Side-chain replacements in a minibinder against a Capnocytophaga DNA specificity protein

The starting design is a 90-residue minibinder whose two helices lie along a helical stretch of its target, a type I restriction modification DNA specificity domain protein from Capnocytophaga. The target sequence used here may be just one domain of that protein.

Target: MKPLKELSRIDFGCYDSALSKGEILYLQLKNFDENNQFLANVDAFVEEDEKYNKNLLLEDDILLPSKGTRIFATLFRAQWGKAVASSIFYVLRVDRAIVLPAYLATILNLPQYQQQLWQMGGGSNIFSLRKKELEDLPIPLPPPKIQQQISDLNLLFQQKNILRQQMIQKERQLYQSIIHKLIS

Starting design: DIRLIRLMKRLAKLRVELEDAFLEFLEHIVENAPVHDGAETDDSDAIKEKVREANKEGRRLKAKFERLIQQAKDLTQEEQEALDEAARES

In silico complex, binder last:
């Protein structure tokens, strides 16, 4: 096991007075649903400026809320657009020589790790997670092949569950359409 | 409308196939963890062949799952078109 500080660079997101339009997405907690999936509903932006260069998110950066009512770890995807995270987030930039980003995100989302993070953050209605406590969190490091298998497995599990929910919703719509035809 | 019921049947079947494919992949990972663990300390040709066989099967199962994902996306689009057509007919 190794502390999280040895696996990634941990920074806060940037603080800014966000604009209603711009070229750089300003990612906020509201942009992620209850399953921690990106909603593509970004309505806050910052203008392109060299001061944001060090805060620009890269593929597989992990976003983790530092406070609030939800704790989760999610991977940034460059396909969302050029972006910075708001200051509510820790941004973890993983050292790929040591650990896979997708593996680390999977571990941080496990119930026992979520419970530990929540307890570190105060364990009440609203958590507030201090950087030092996050840095000291011990992370298990299996061999690289196992990390890759866990990453693949979790990705497929998430894709399956999202699709299952969509299929259930479509089944409901088909059923309701049949009922509607029966009463007309 | 028999068309809508047929779509519901295809949806149900595909949902089961997706779950089964995932469980098959999960079972493969669990059963072959000792093979990969052994390969960390054993460089024999026999172990290397077991690793190659496990990786090949893992890729096949992952590809099977990915094909089912695409079939589900295609069916969802077909369902939306049928729902839209049914709305225009009423």

The binder's first helix runs from near target Lys181 to target Pro143, passing hydrophobic side chains interspersed with charged ones, and its second helix comes back along the same stretch. All structures here are computed, and each effect on binding is a model's judgment of the predicted interface, with nothing measured. Each variant makes one replacement in the reference, meaning the best design so far, which at first is the starting design.

What happens with leucine in place of Phe25, in the binder's first helix?

Result: The variant is about as likely to bind as the reference, by the model, and is not adopted. Phe25 rests against target Leu153 and Leu156, whereas leucine only grazes Leu156. Binder Leu11 also loses contact with target Lys170. The ring's extra reach appears dispensable here.

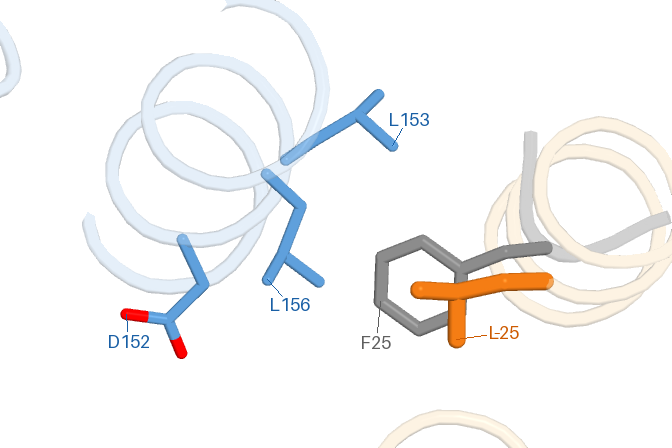
Leucine in place of Phe25 near target Asp152, Leu153 and Leu156, with the old side chain in gray, the new one in orange and target residues in blue. Here and below, any dashes link polar atoms that lie close in one sampled model; the discussion ignores those that don't recur across predictions.

What about proline in place of the neighboring Leu26?

Result: By the model, binding becomes far less likely. Leu26 sits against target Leu153, but with proline the binder has no reliable predicted placement. Proline lacks the backbone amide hydrogen that a helix uses for hydrogen bonding, so it probably distorts the first helix as well as removing a contact.

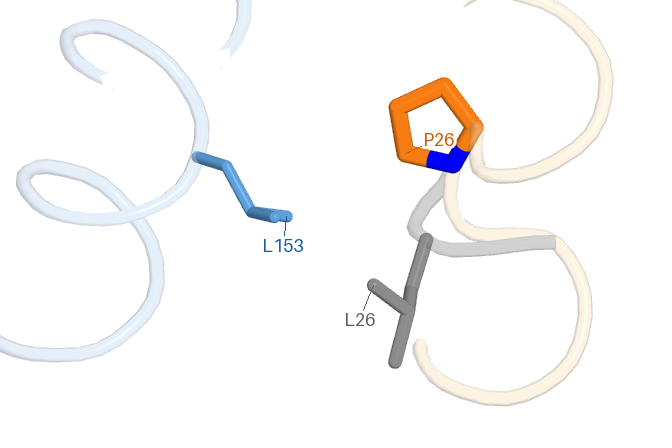
Proline in place of Leu26 near target Leu153, with the variant overlaid on the reference's pose.

How does the binder fare with aspartate in place of Leu4, near the start of its first helix?

Result: The predicted likelihood of binding is essentially unchanged, and Leu4 stays. Aspartate touches target Leu174 and Ile178 as leucine does, though binder Leu14 loses target Met167. A charge beside hydrophobic residues is often costly, but at this end of the interface it may remain exposed to water.

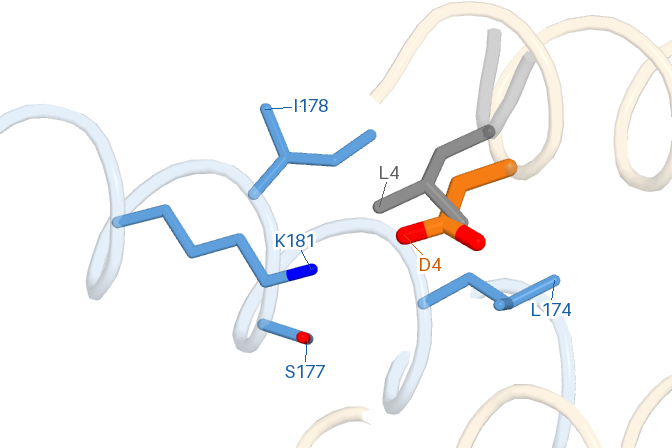
Aspartate in place of Leu4, with target Leu174, Ser177, Ile178 and Lys181.

What does lysine in place of Leu18 do, farther along the same helix?

Result: This variant is far less likely to bind, by the model. Leu18 only brushes target Lys160 and Leu163, yet with lysine the model cannot settle on how the binder sits. One plausible reason is that a positive charge lands in a sheltered spot near the target's positive Lys160 and Arg164.

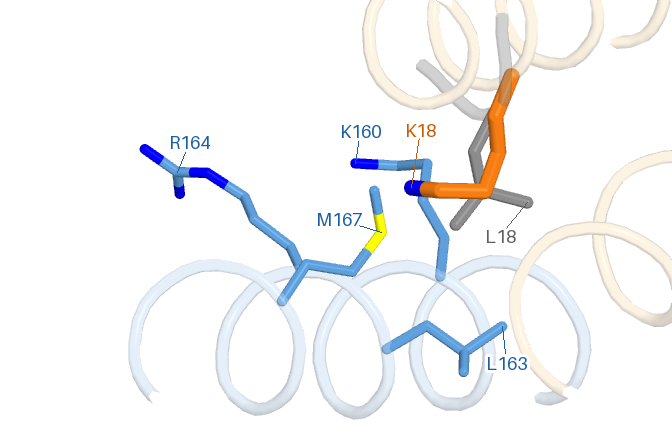
Lysine in place of Leu18, with target Lys160, Leu163, Arg164 and Met167.

On the binder's second helix, what follows from glutamine in place of Lys62?

Result: The model finds the variant less likely to bind. Lys62 forms a salt bridge with target Asp152, while neutral glutamine leans on target Leu156 instead. The lost charge pair is the simplest explanation, although binder Glu89 also loses its salt bridge to target Lys181, and binder Leu11 its contact with target Lys170.

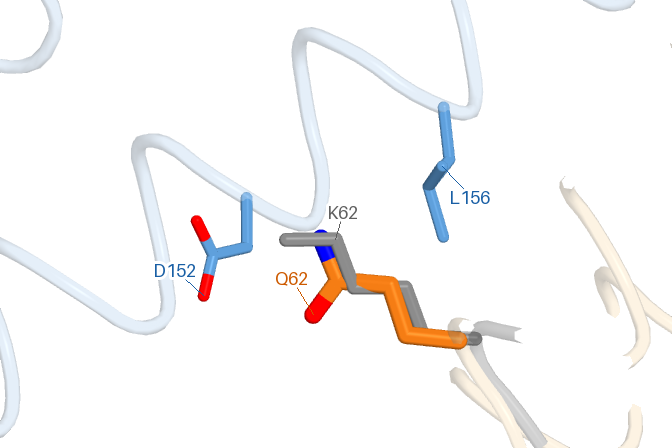
Glutamine in place of Lys62, with target Asp152 and Leu156.

Does aspartate in place of Glu40, at the far end of the first helix, make a difference?

Result: Binding is about equally likely by the model, so the reference stands. Glu40 lies against target Pro143, which the shorter aspartate hardly reaches. The charge is preserved, and the contact itself seems to contribute little.

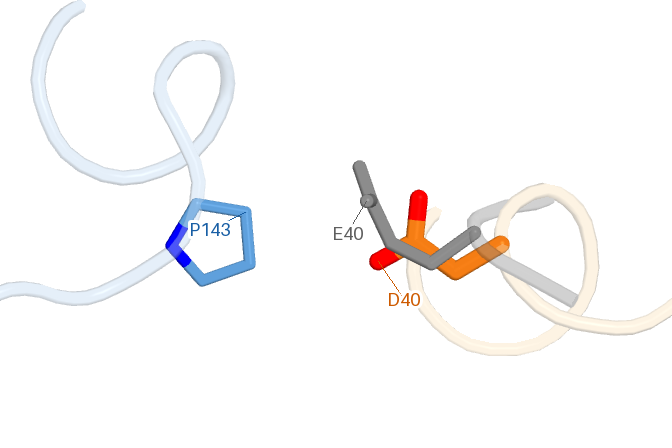
Aspartate in place of Glu40, beside target Pro143.

What is the effect of isoleucine in place of Phe22, midway along the first helix?

Result: Isoleucine leaves the design less likely to bind, by the model. It meets the same target residues as Phe22, namely Leu153, Leu156, Phe157 and Lys160, but binder Leu26 loses target Leu153 and binder Leu11 loses target Lys170. A smaller, branched side chain may touch the same neighbors without filling the space between them as a flat ring does.

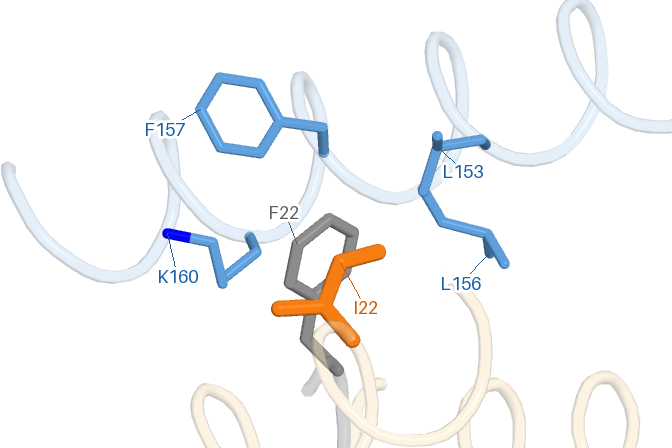
Isoleucine in place of Phe22, with target Leu153, Leu156, Phe157 and Lys160.

Back at the start of that helix, how about asparagine in place of Leu4?

Result: The model rates it about as likely to bind as the reference, which is retained. Asparagine keeps leucine's contacts with target Leu174 and Ile178. As with aspartate, this suggests that the position does not need a hydrophobic side chain.

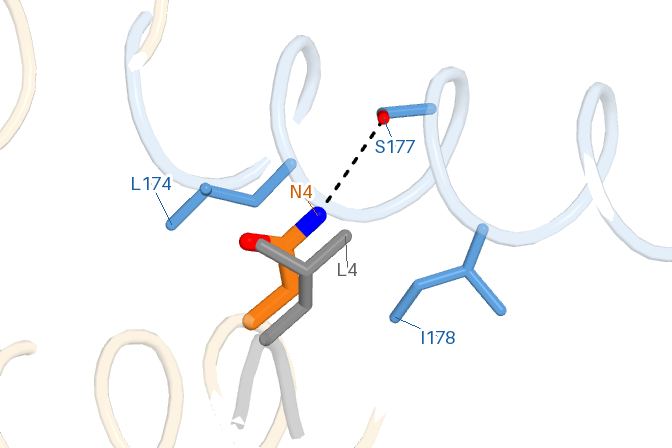
Asparagine in place of Leu4, with target Leu174, Ser177 and Ile178.

How does leucine in place of the binder's Phe22 compare?

Result: Binding is less likely than for the reference, according to the model. Leucine still reaches target Leu156, Phe157 and Lys160 but gives up Leu153. Elsewhere, binder Arg15 comes close to the like-charged target Arg164, and binder Leu11 and Ala72 lose target Lys170 and Leu163, respectively. With isoleucine also falling short, the ring's size or shape seems to matter beyond its hydrophobicity.

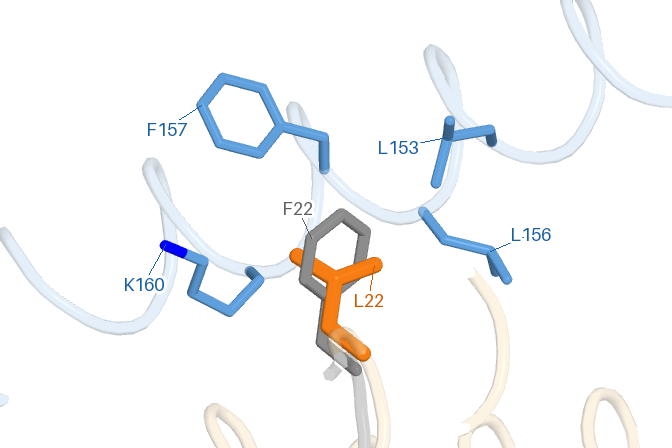
Leucine in place of Phe22, with target Leu153, Leu156, Phe157 and Lys160.

What comes of leucine in place of Ile69, in the second helix?

Result: There is no real change in the modelled likelihood of binding, and Ile69 remains. Isoleucine contacts target Gln159 and Leu163, while leucine keeps only Gln159. Binder Lys62 adds packing against target Asp152, but binder Leu4, Met8 and Leu11 lose target Ile178, Tyr175 and Lys170, respectively. These shifts may be minor, or they may offset one another.

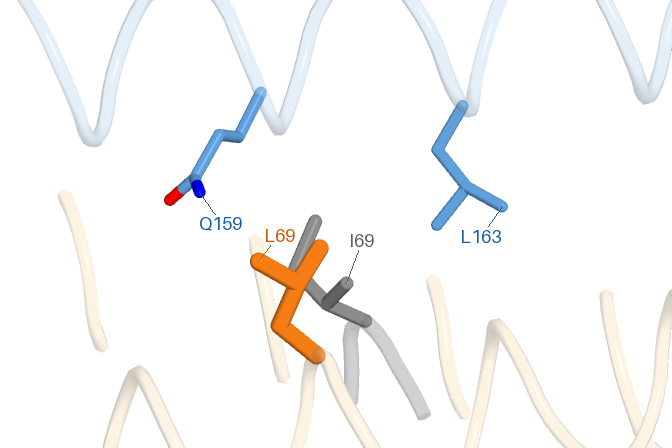
Leucine in place of Ile69, with target Gln159 and Leu163.

And threonine in place of Leu18, in the first helix?

Result: By the model, the variant is less likely to bind. Leucine lightly touches target Lys160 and Leu163, and threonine only Lys160. Binder Arg3 moves near the like-charged target Lys181, binder Glu40 loses target Pro143, and binder Lys62 gains target Leu156. The faint direct contacts explain little, but the threonine and lysine outcomes both fit a position that prefers a sizable hydrophobic side chain.

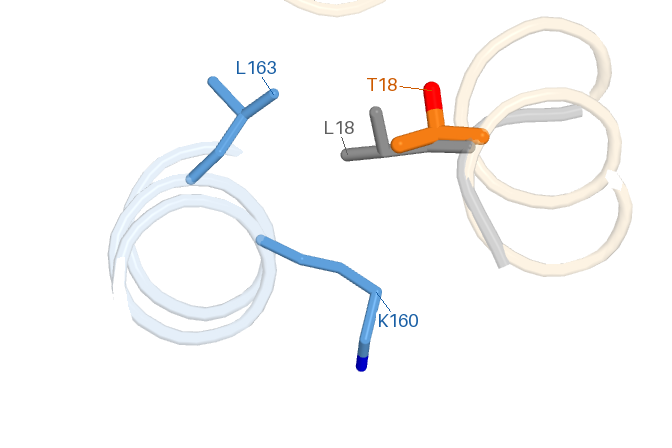
Threonine in place of Leu18, with target Lys160 and Leu163.

What if the binder has serine in place of Leu4?

Result: It remains about as likely to bind, by the model, and the reference is kept. The small serine loses target Ile178 and only skims Leu174. Binder Met8 trades target Leu174 and Tyr175 for Lys170, which binder Leu11 releases. Binder Arg15 also nears target Arg164, and binder Lys62 adds packing on target Asp152. So much rearrangement to so little effect suggests that the region around position 4 is forgiving.

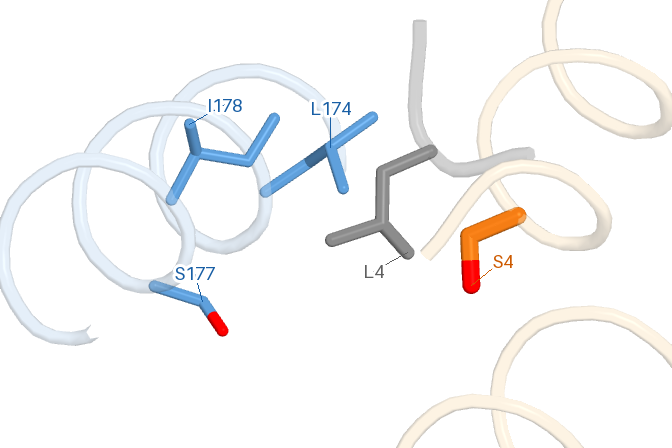
Serine in place of Leu4, with target Leu174, Ser177 and Ile178.

What happens with valine in place of Phe65, in the second helix?

Result: The variant is more likely to bind, by the model, and becomes the reference. Phe65 contacts target Leu156 and Lys160, while valine keeps just Leu156. On the same helix, Lys62 gains packing against target Asp152 and Lys73 reaches target Leu163, while binder Leu11 and Leu14 lose target Lys170 and Met167, respectively. Removing the bulky ring may let the second helix settle more snugly against the target.

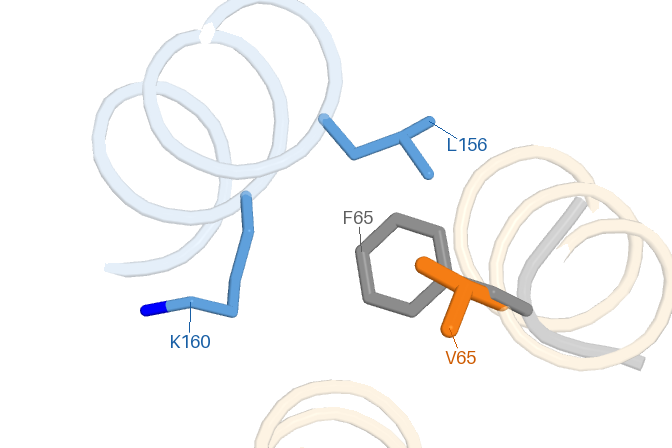
Valine in place of Phe65, with target Leu156 and Lys160.

With Val65 carried forward, what does tryptophan in place of Glu19 do in the first helix?

Result: The model judges binding far less likely. Glu19 forms salt bridges with target Lys160 and Arg164, whereas tryptophan merely lies against Lys160. Binder Leu4 and Met8 also lose target Ile178 and Tyr175, respectively. This positive patch probably needs a negative partner, a role that a large neutral ring cannot fill.

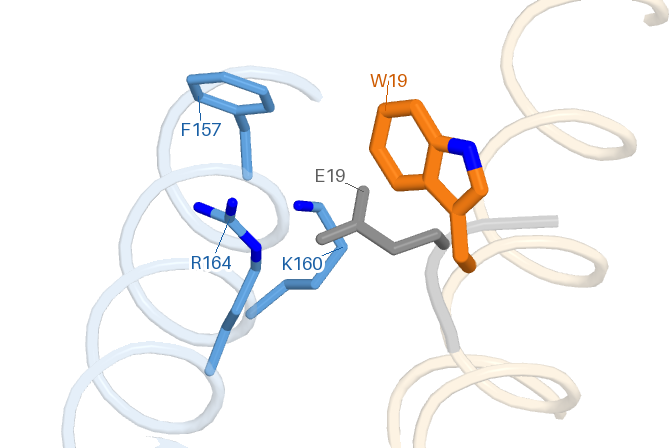
Tryptophan in place of Glu19, with target Phe157, Lys160 and Arg164.

How does tyrosine in place of Asp37, late in the first helix, turn out?

Result: Tyrosine makes the design more likely to bind, by the model, and joins Val65 in the new reference. Asp37 has no consistent contact with the target, but tyrosine rests against the target's loop residues Pro142 and Pro143. The adjacent binder His36 also picks up target Ile146. Aromatic rings pair well with proline rings, so the gain plausibly comes from extending the interface over this loop.

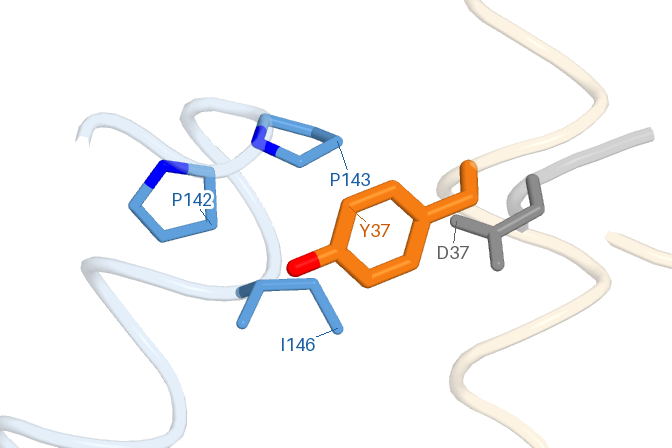
Tyrosine in place of Asp37, with target Pro142, Pro143 and Ile146.

Now that the binder has Tyr37 a turn away, what about aspartate in place of Glu40?

Result: Variant and reference are about equally likely to bind, by the model, so Glu40 stays. This time both side chains sit against target Pro143. Side-chain length here seems unimportant with or without the tyrosine.

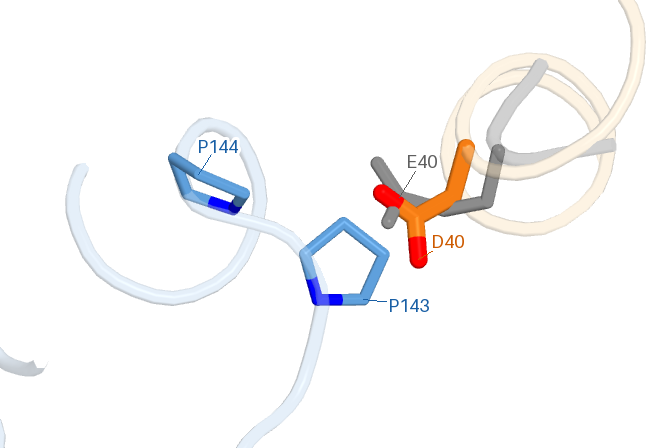
Aspartate in place of Glu40, with target Pro143 and Pro144.

What does glutamate in place of the binder's Phe22 bring?

Result: The design is less likely to bind, by the model, and Phe22 is kept. Glutamate stays against target Lys160 and forms a salt bridge with it, but abandons Leu153, Leu156 and Phe157. Target Glu171 loses binder Leu11 and its salt bridge with binder Arg15, while gaining binder Met8. Binder Ile69 gains target Leu156 and Gln159, and binder Leu4 loses target Ile178. The new charge pair apparently cannot make up for the ring's fit on the hydrophobic patch.

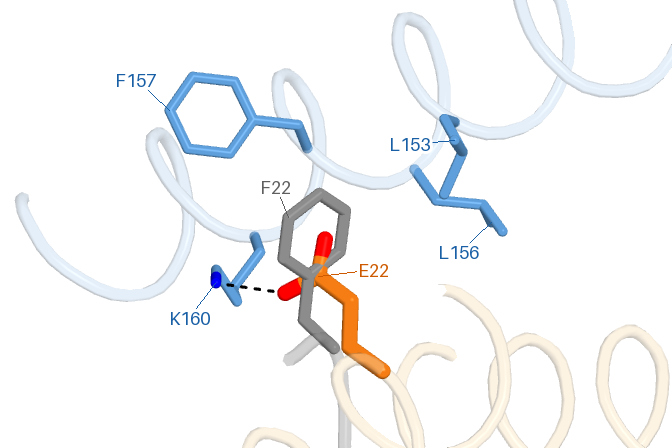
Glutamate in place of Phe22, with target Leu153, Leu156, Phe157 and Lys160.

The best design overall carries valine in place of Phe65 and tyrosine in place of Asp37. By the model, it is far more likely to bind than the starting design, and its interface is predicted with confidence.

Final design: DIRLIRLMKRLAKLRVELEDAFLEFLEHIVENAPVHYGAETDDSDAIKEKVREANKEGRRLKAKVERLIQQAKDLTQEEQEALDEAARES

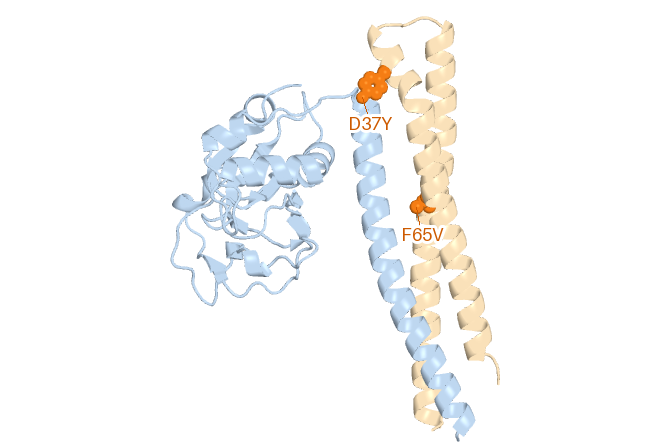
The whole final complex, with the target in pale blue, the binder in pale orange and the replaced side chains, Tyr37 and Val65, as orange spheres.

Against this target, the predictions favor a hydrophobic center flanked by matched charges. Binder position 22 does best with phenylalanine, which spans target Leu153, Leu156, Phe157 and Lys160, and position 18 does best with leucine. A negative side chain at binder position 19 suits target Lys160 and Arg164, and a positive one at 62 suits target Asp152. The compact valine is preferred to phenylalanine at 65, while a tyrosine ring at 37 covers target Pro142 and Pro143.

There is latitude at binder position 4, which accepts small polar or acidic residues, and for the conservative replacements tried at 25, 40 and 69. The predictions argue against proline within the first helix at 26, a positive or small polar residue at 18, an aliphatic or acidic substitute for the ring at 22, and giving up the salt bridges at 19 or 62.